Q: The target is the NTF2-related export protein from Tylenchoidea: MSSSISSKVKLDQEVCADADKLVRLYTELADLRRNKIINLYSSNGPQLIWNGNCYSGLTEIGSFWDNLPSTQHEVICLDAHRIDPTSDDMSIVVLSMGKVTIGGLTHAYNQSLVLILEDGTYKVKSDTYRLMD

The starting nanobody, numbered sequentially, is: QVQLQESGGGLVQAGGSLRLSCAVSGSLSSTYRLGWYRQAPGKQREFVASILSSGIINYRDSVKGRFTISRDNAKNTVYLQMNSLKPEDTAVYYCNAGPPIVNDDDLLPSYWGQGTQVTVSS

Co-folded model of the target and the binder:
């Protein structure tokens, strides 16, 4: 299994750059400014699935983040592409993986994000996050 | 130092048209989006239209089909063509430039113009 980002996202290099910026901001907020991470999520029905546990809407997602122990993320690789480049739906799928230290224990993790263009900027509509033990 | 300067506002009758311009001076990141926001008296500032560096365009639902955003990279200018204007479009229109993720100045700073007044009379 290749760690390289798929070459099909080369045609829209700015989509990959936008996804990279969002993931970098995501990990910064999760690790250093936890009270602000909720601002990355869509205001219109966002979902977080964390290790199979589902949190729906900003209130539940915010409570999840507030109660999660401190984290330290290291992103190792990232792939991103538009879901449908022929549609006026500007949604992006992001696959991200790396290592996270939670409560002093280091895990590999995988994350899938769906980003939507909402009021002029990309927001997280769907966030699926899995620790790989 | 990046500066944004809007122009083209004014008074127009309902059904009329205006074209707003935003001149960008200084060195702006090539990945930044350019956009238009508006604020009516007593209301919060609201999104109108944006154009990403990739060319992807996004509109507020209430202006789709009536407003058109465009950019001229040679002149470093972004435009908002406003057709079929309604009294509800009356507001101060602001040009904005910032990262294409999250519009929250506490998270990622952006640049704002001083605004141009658009007044649509019935």
């Amino acid at each position: 299994m290749s760690s390289s980002i798929s070459s099909k996202v080369k045609l829209d290099q700015e989509v990959c750059a936008d996804a990279d910026k969002l993931v970098r901001l995501y990990t910064e907020l999760a690790d250093l400014r936890r009270n602000k991470i909720i601002n990355l999520y869509s205001s219109n029905g966002p979902q977080l699935i964390w290790n199979g546990n589902c949190y729906s809407g900003l209130t539940e997602i915010g409570s999840f983040w507030d109660n999660l122990p401190s984290t330290q993320h290291e992103v190792i690789c990232l792939d991103a592409h538009r879901i449908d480049p022929t549609s006026d739906d500007m949604s992006i799928v992001v696959l991200s993986m790396g290592k996270v230290t939670i409560g002093g224990l280091t895990h590999a993790y995988n994350q899938s994000l769906v980003l939507i263009l909402e009021d002029g900027t990309y927001k997280v509509k769907s966030d699926t996050y899995r620790l790989m033990d | 130092q990046v500066q944004l300067q809007e122009s083209g506002g004014g008074l127009v009758q309902a059904g009329g048209s205006l074209r707003l311009s935003c001149a960008v001076s200084g060195s702006l990141s090539s990945t930044y989006r350019l956009g238009w926001y508006r604020q009516a008296p007593g209301k919060q500032r609201e999104f109108v239209a944006s154009i990403l560096s990739s060319g992807i365009i996004n509109y507020r639902d209430s202006v789709k089909g009536r407003f058109t955003i465009s950019r001229d990279n040679a002149k470093n200018t972004v435009y908002l063509q406003m057709n079929s204007l309604k009294p509800e479009d009356t507001a101060v229109y602001y040009c904005n430039a910032g990262p294409p993720i999250v519009n929250d100045d506490d998270l990622l700073p952006s640049y704002w113009g001083q605004g141009t007044q658009v007044t649509v009379s019935s």

A: The structures and binding effects described here are computed predictions, not measurements.

Q: What do S50N and S53R do in the binder's CDR2?

A: Predicted affinity falls sharply. Binder S50 grazes target G120, and S53 hydrogen-bonds to target E14. The variant cannot be placed reliably, so its contacts are unknown and neither swap can be singled out.

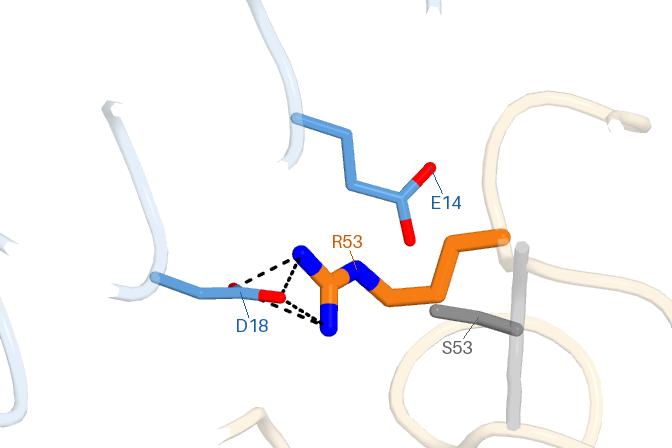
S53R near target E14 and D18, with the old side chain gray, the new one orange and target residues blue. These views use one predicted model apiece and draw its polar contacts as dashes; the text follows the consensus of the predictions, so the two can differ.

Q: What about I56V in CDR2 with V102T in CDR3?

A: The predicted effect is positive. The smaller V56 keeps isoleucine's contact with target M90. T102 settles against target L25, which valine only brushed, while binder L108 loses its hold there. Either swap could be responsible, and both enter the parent sequence, the best design so far.

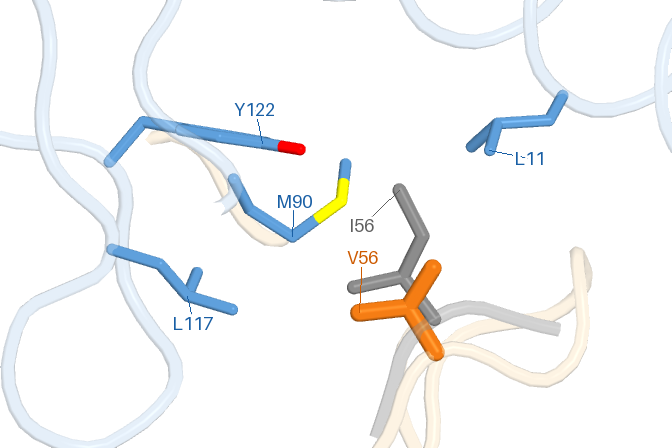
I56V beside target L11, M90, L117 and Y122.

Q: How do P100I and T102F fare in CDR3?

A: The calculation strongly disfavors them. I100 keeps proline's backbone hydrogen bond with target Y122 and adds contact with D18, while F102 reaches beyond target L25 to L29, N39 and L40. However, hydrogen bonds from binder T31 to target K21 and binder S53 to target E14 disappear. The added bulk may disturb polar contacts elsewhere.

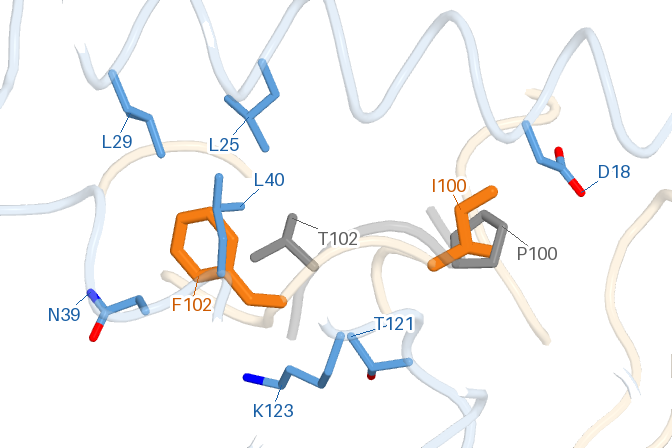
P100I and T102F among target D18, L25, L29, N39 and L40.

Q: And S50Q alone, in CDR2?

A: This is expected to be a much weaker binder. Glutamine presses on target G120, which serine hardly reached, and the pose shifts. Binder R33, L52 and N58 lose packing against target G120, Y122 and L117, respectively. There seems to be little room at position 50.

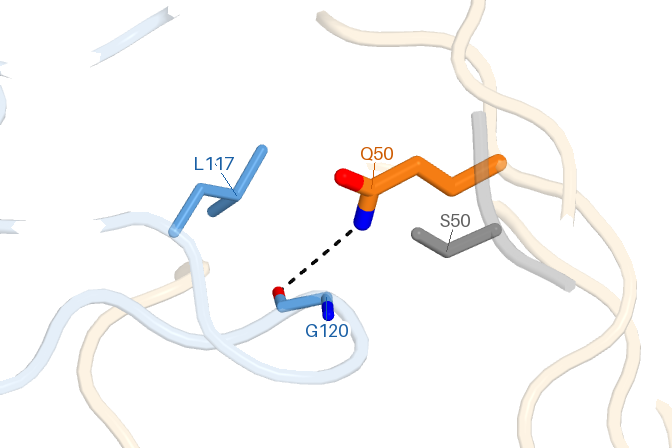
S50Q next to target L117 and G120.

Q: What happens with N58D, also in CDR2?

A: The modelled interaction gets far weaker. Binder N58 rests on target L117 and hydrogen-bonds to the backbone of D119 and G120, whereas the aspartate variant has no dependable pose. Aspartate cannot donate side-chain hydrogen bonds and would bring negative charge toward target E118 and D119, which plausibly explains the loss.

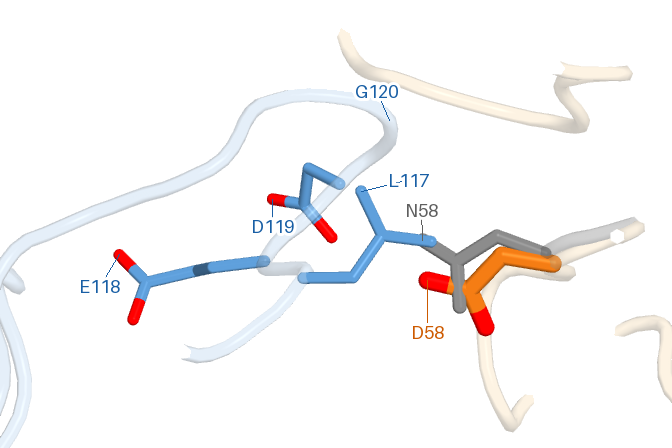
N58D, laid onto the parent's pose, by target L117, E118, D119 and G120.

Q: Back in CDR3, what comes of P100A with I101K?

A: The predicted effect is strongly negative. In the parent sequence, P100 bonds through its backbone to target Y122, and I101 lies against target D18, K21, L22 and L25. The variant's placement is uncertain. Lysine may suit those leucines and K21 poorly, though losing proline's rigidity could also matter.

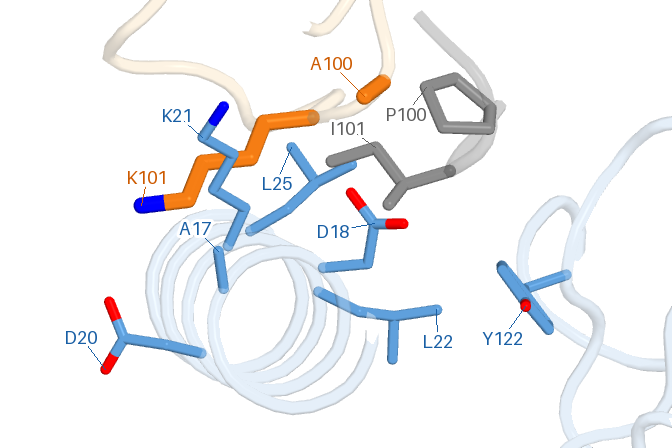
P100A and I101K, laid onto the parent's pose, near target D18, K21, L22, L25 and Y122.

Q: Suppose R33I in CDR1 comes with D104P in CDR3?

A: Predicted affinity drops steeply. Binder R33 hydrogen-bonds to target T121 and the G120 backbone, while D104 forms a salt bridge with target K36 and a hydrogen bond with N39. Neither new side chain can make such bonds, and no trustworthy pose emerges to separate their effects.

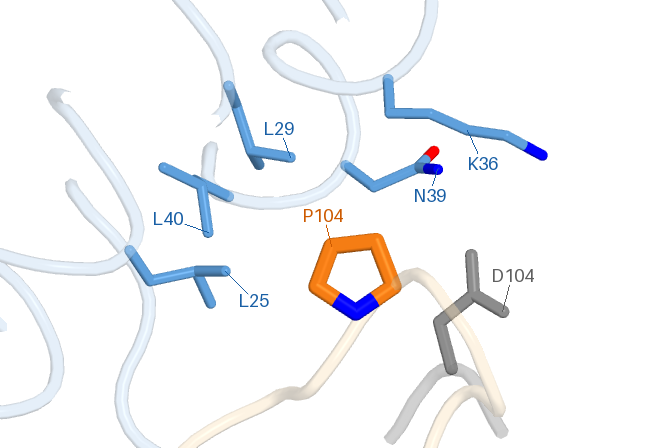
D104P near target L25, L29, K36, N39 and L40.

Q: What does N58Q do in CDR2?

A: The modelled interaction gets stronger. Glutamine keeps asparagine's contacts and adds a hydrogen bond to the target's L117 backbone. Binder L52 also gains contact with L117, and binder N103 bonds to target K123, although framework F47 leaves target G120. A longer, still neutral amide apparently fits this stretch of backbone better. Q58 joins the parent sequence.

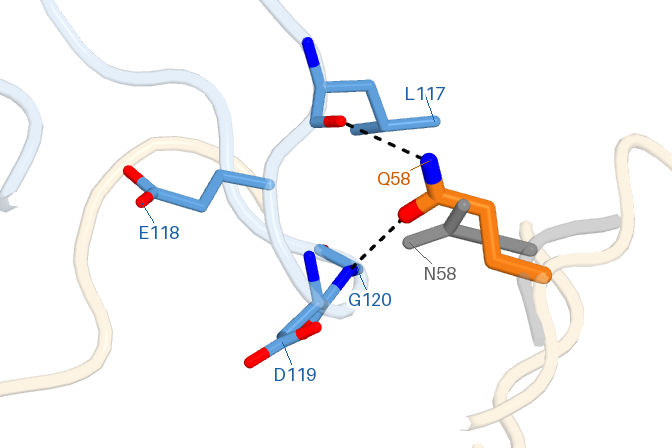
N58Q alongside target L117, E118, D119 and G120.

Q: How about T102F with D104G in CDR3?

A: The pair is heavily disfavored by the calculation. F102 adds target N39 and L40 to threonine's L25 contact, but G104 loses aspartate's hydrogen bond to N39. The bonds from binder R33 to target T121 and binder N103 to target K123 also go. Both F102 trials trade hydrogen bonds for packing, though neither isolates that swap.

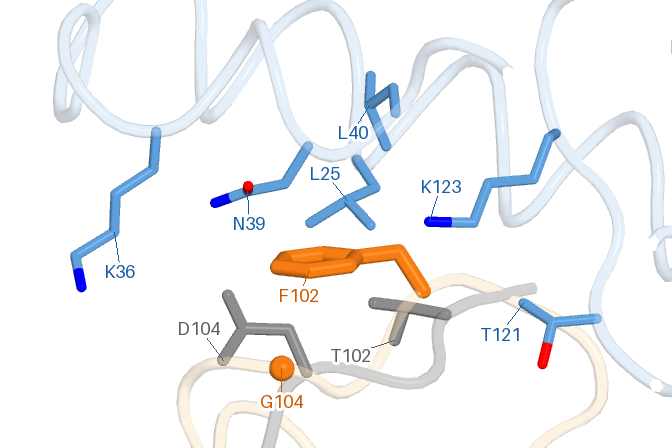
T102F and D104G near target L25, K36, N39 and L40.

Q: And Q58I in CDR2 with T102N in CDR3?

A: A far weaker binder is expected, and its pose is unresolved. Isoleucine cannot reproduce Q58's hydrogen bonds to the target backbone at L117, D119 and G120. Asparagine is more polar than T102 and may sit less comfortably on target L25. Either could contribute.

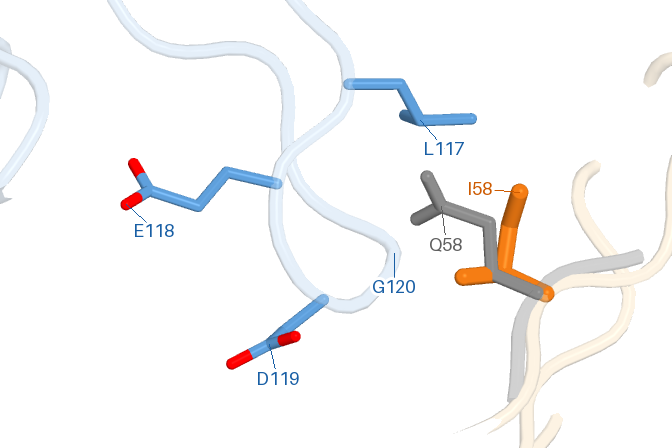
Q58I, laid onto the parent's pose, beside target L117, E118, D119 and G120.

Q: What follows from R33S in CDR1 and D106E in CDR3?

A: Predicted affinity falls. Like aspartate, binder E106 makes a salt bridge with target K36 and a backbone hydrogen bond to the target's own R33. Binder S33 loses arginine's bonds to target G120 and T121, and binder N103 and D104 lose hydrogen bonds too. The contacts point toward R33S, without proving it responsible.

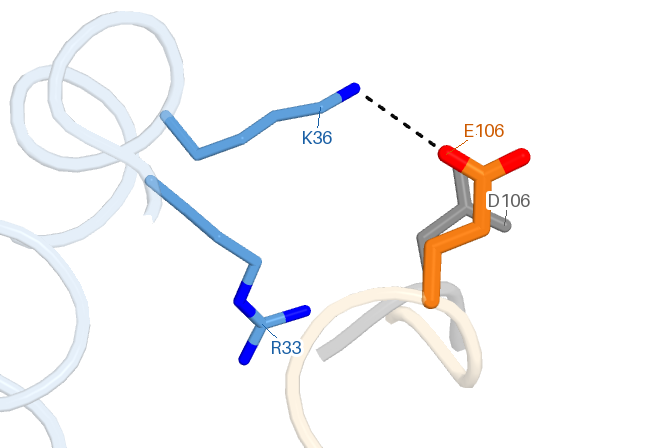
D106E with target R33 and K36.

Q: What about P99D and I101V in CDR3?

A: The calculation favors them. Binder P99 had no lasting target contact, but D99 forms a salt bridge with target K21, despite lying near the like-charged D18. V101 keeps isoleucine's contacts with target D18, K21 and L22 while giving up L25. The salt bridge is a plausible source of the gain, although the swaps come together. Both pass into the parent sequence.

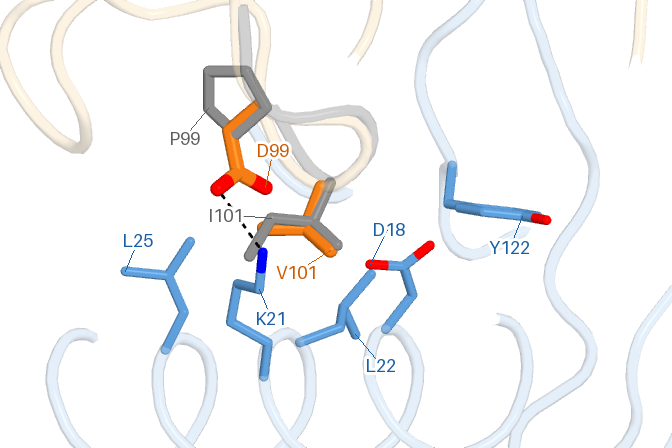
P99D and I101V by target D18, K21, L22, L25 and Y122.

Q: Does L108I in CDR3 change anything?

A: Predicted affinity is essentially unchanged. Either side chain only skims target K21, so its branching probably matters little. The parent sequence keeps L108.

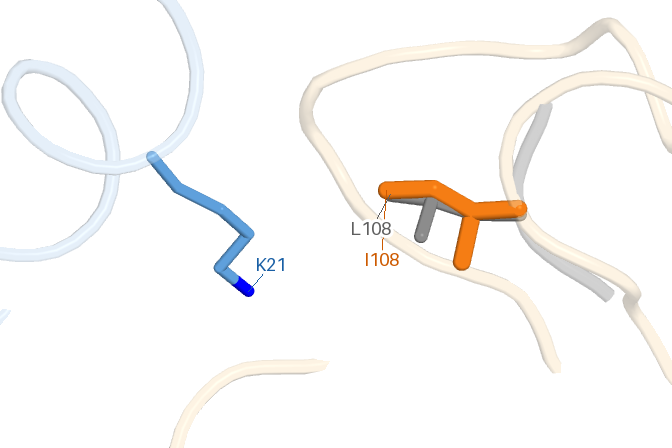
L108I near target K21.

Q: What is the effect of D99E in CDR3?

A: The predicted effect is negative. Glutamate retains the salt bridge with target K21 and still lies near D18, but binder T31 loses its contacts with target E14 and D18, including a hydrogen bond to D18. The longer side chain may unsettle the neighboring CDR1.

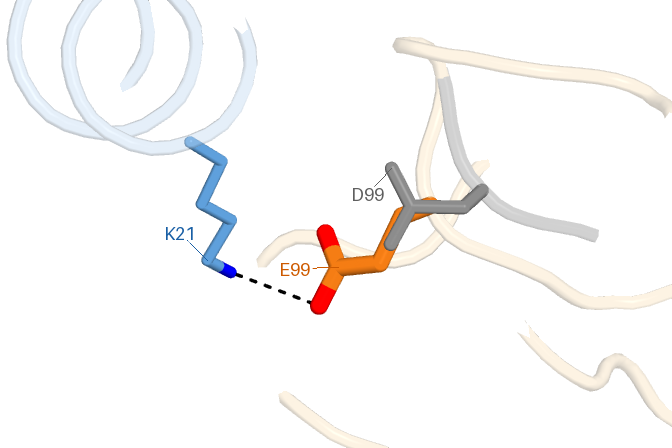
D99E facing target K21.

Q: And D106L, further along CDR3?

A: The modelled interaction weakens greatly. Leucine touches target K36 and N39, but the salt bridge to K36 and the backbone bond to target R33 are gone. Binder T31 again loses target E14 and D18. Nonpolar contact seems a poor substitute for an acid at this positively charged patch.

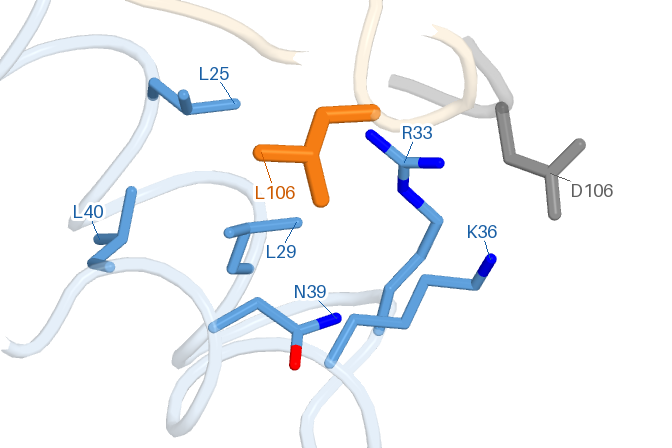
D106L near target R33, K36, N39 and L40.

Q: How does D99N in CDR3 compare with the parent sequence?

A: It is expected to be a weaker binder. Asparagine is about aspartate's size but uncharged, and the salt bridge to target K21 dwindles to a glancing contact. Binder P100 also loses target D18. Together with D99E, this suggests that both charge and length matter here.

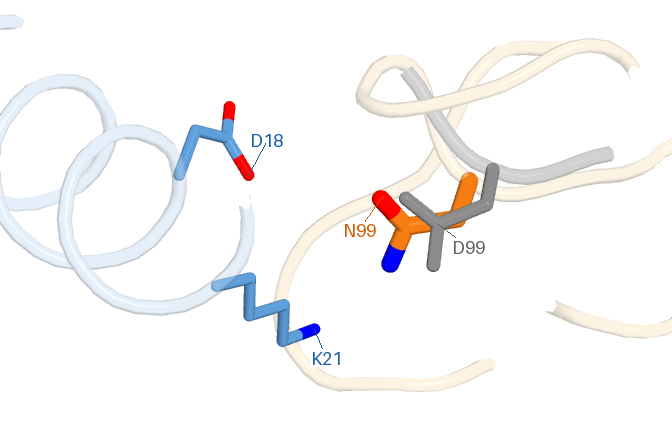
D99N beside target D18 and K21.

Q: What of R33N in CDR1 with S54Y in CDR2?

A: Predicted affinity falls a long way. Binder N33 keeps the hydrogen bond to the target's G120 backbone but loses T121. Y54 retains contact with target L11 and E14, adds V15 and bonds to D18 and Y122, but serine's backbone bond to E14 disappears. Binder T31 also loses target E14 and D18. The losses may outweigh tyrosine's gains, but neither swap is isolated.

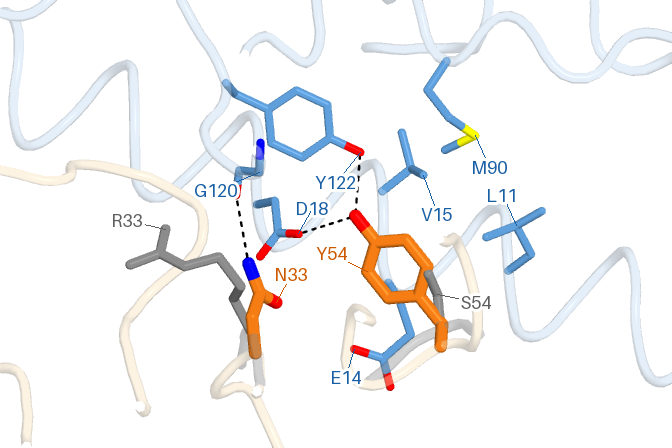
R33N and S54Y among target L11, E14, V15, D18, G120 and Y122.

Q: And S53R in CDR2 with D106V in CDR3?

A: These are strongly disfavored by the calculation. Binder S53 hydrogen-bonds to target E14 and, through its backbone, to K10. Arginine loses both bonds and puts positive charge near K10. V106 only grazes target R33 and K36, forfeiting aspartate's bonds. Both swaps plausibly hurt.

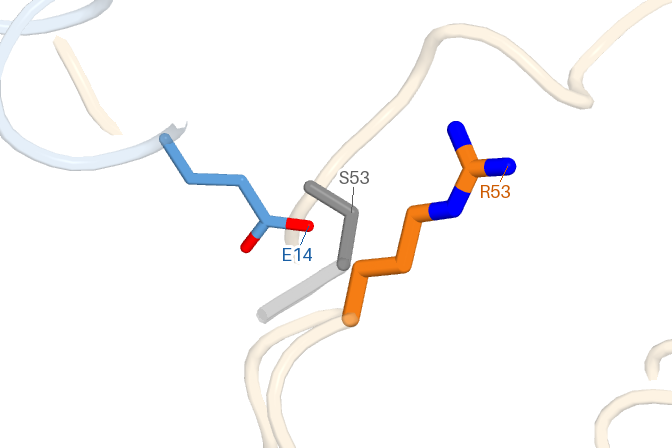
S53R near target E14.

Q: Which design comes out best overall?

A: The parent sequence carrying I56V, N58Q, P99D, I101V and V102T. It has a confidently modelled interface and is predicted to bind much more strongly than the start: QVQLQESGGGLVQAGGSLRLSCAVSGSLSSTYRLGWYRQAPGKQREFVASILSSGVIQYRDSVKGRFTISRDNAKNTVYLQMNSLKPEDTAVYYCNAGDPVTNDDDLLPSYWGQGTQVTVSS

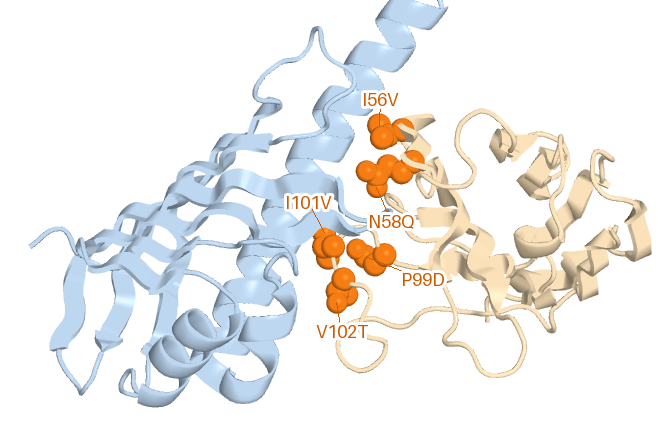
The final complex, with the target pale blue, the binder pale orange and side chains that differ from the start as orange spheres.

Q: What does this target want from a binder?

A: The predictions favor well-placed polar groups around compact packing. Single swaps give the clearest evidence: glutamine at binder position 58 for the target's L117, D119 and G120 backbone, aspartate at 99 for target K21, an acid at 106 for target K36, and a small residue at 50.

Combined swaps suggest keeping binder R33 for target G120 and T121, S53 and S54 for target E14, and D104 for target K36 and N39. They also favor modest side chains at binder 56, 101 and 102 against target M90, L22 and L25, respectively, with P100 beside target Y122.

The predictions argue against extra bulk at 50, an acid at 58, a longer or neutral replacement for D99, and a nonpolar residue at 106. More tentatively, they discourage positive charge at 53 or 101 and aromatic rings at 54 or 102, where added contacts come with lost hydrogen bonds.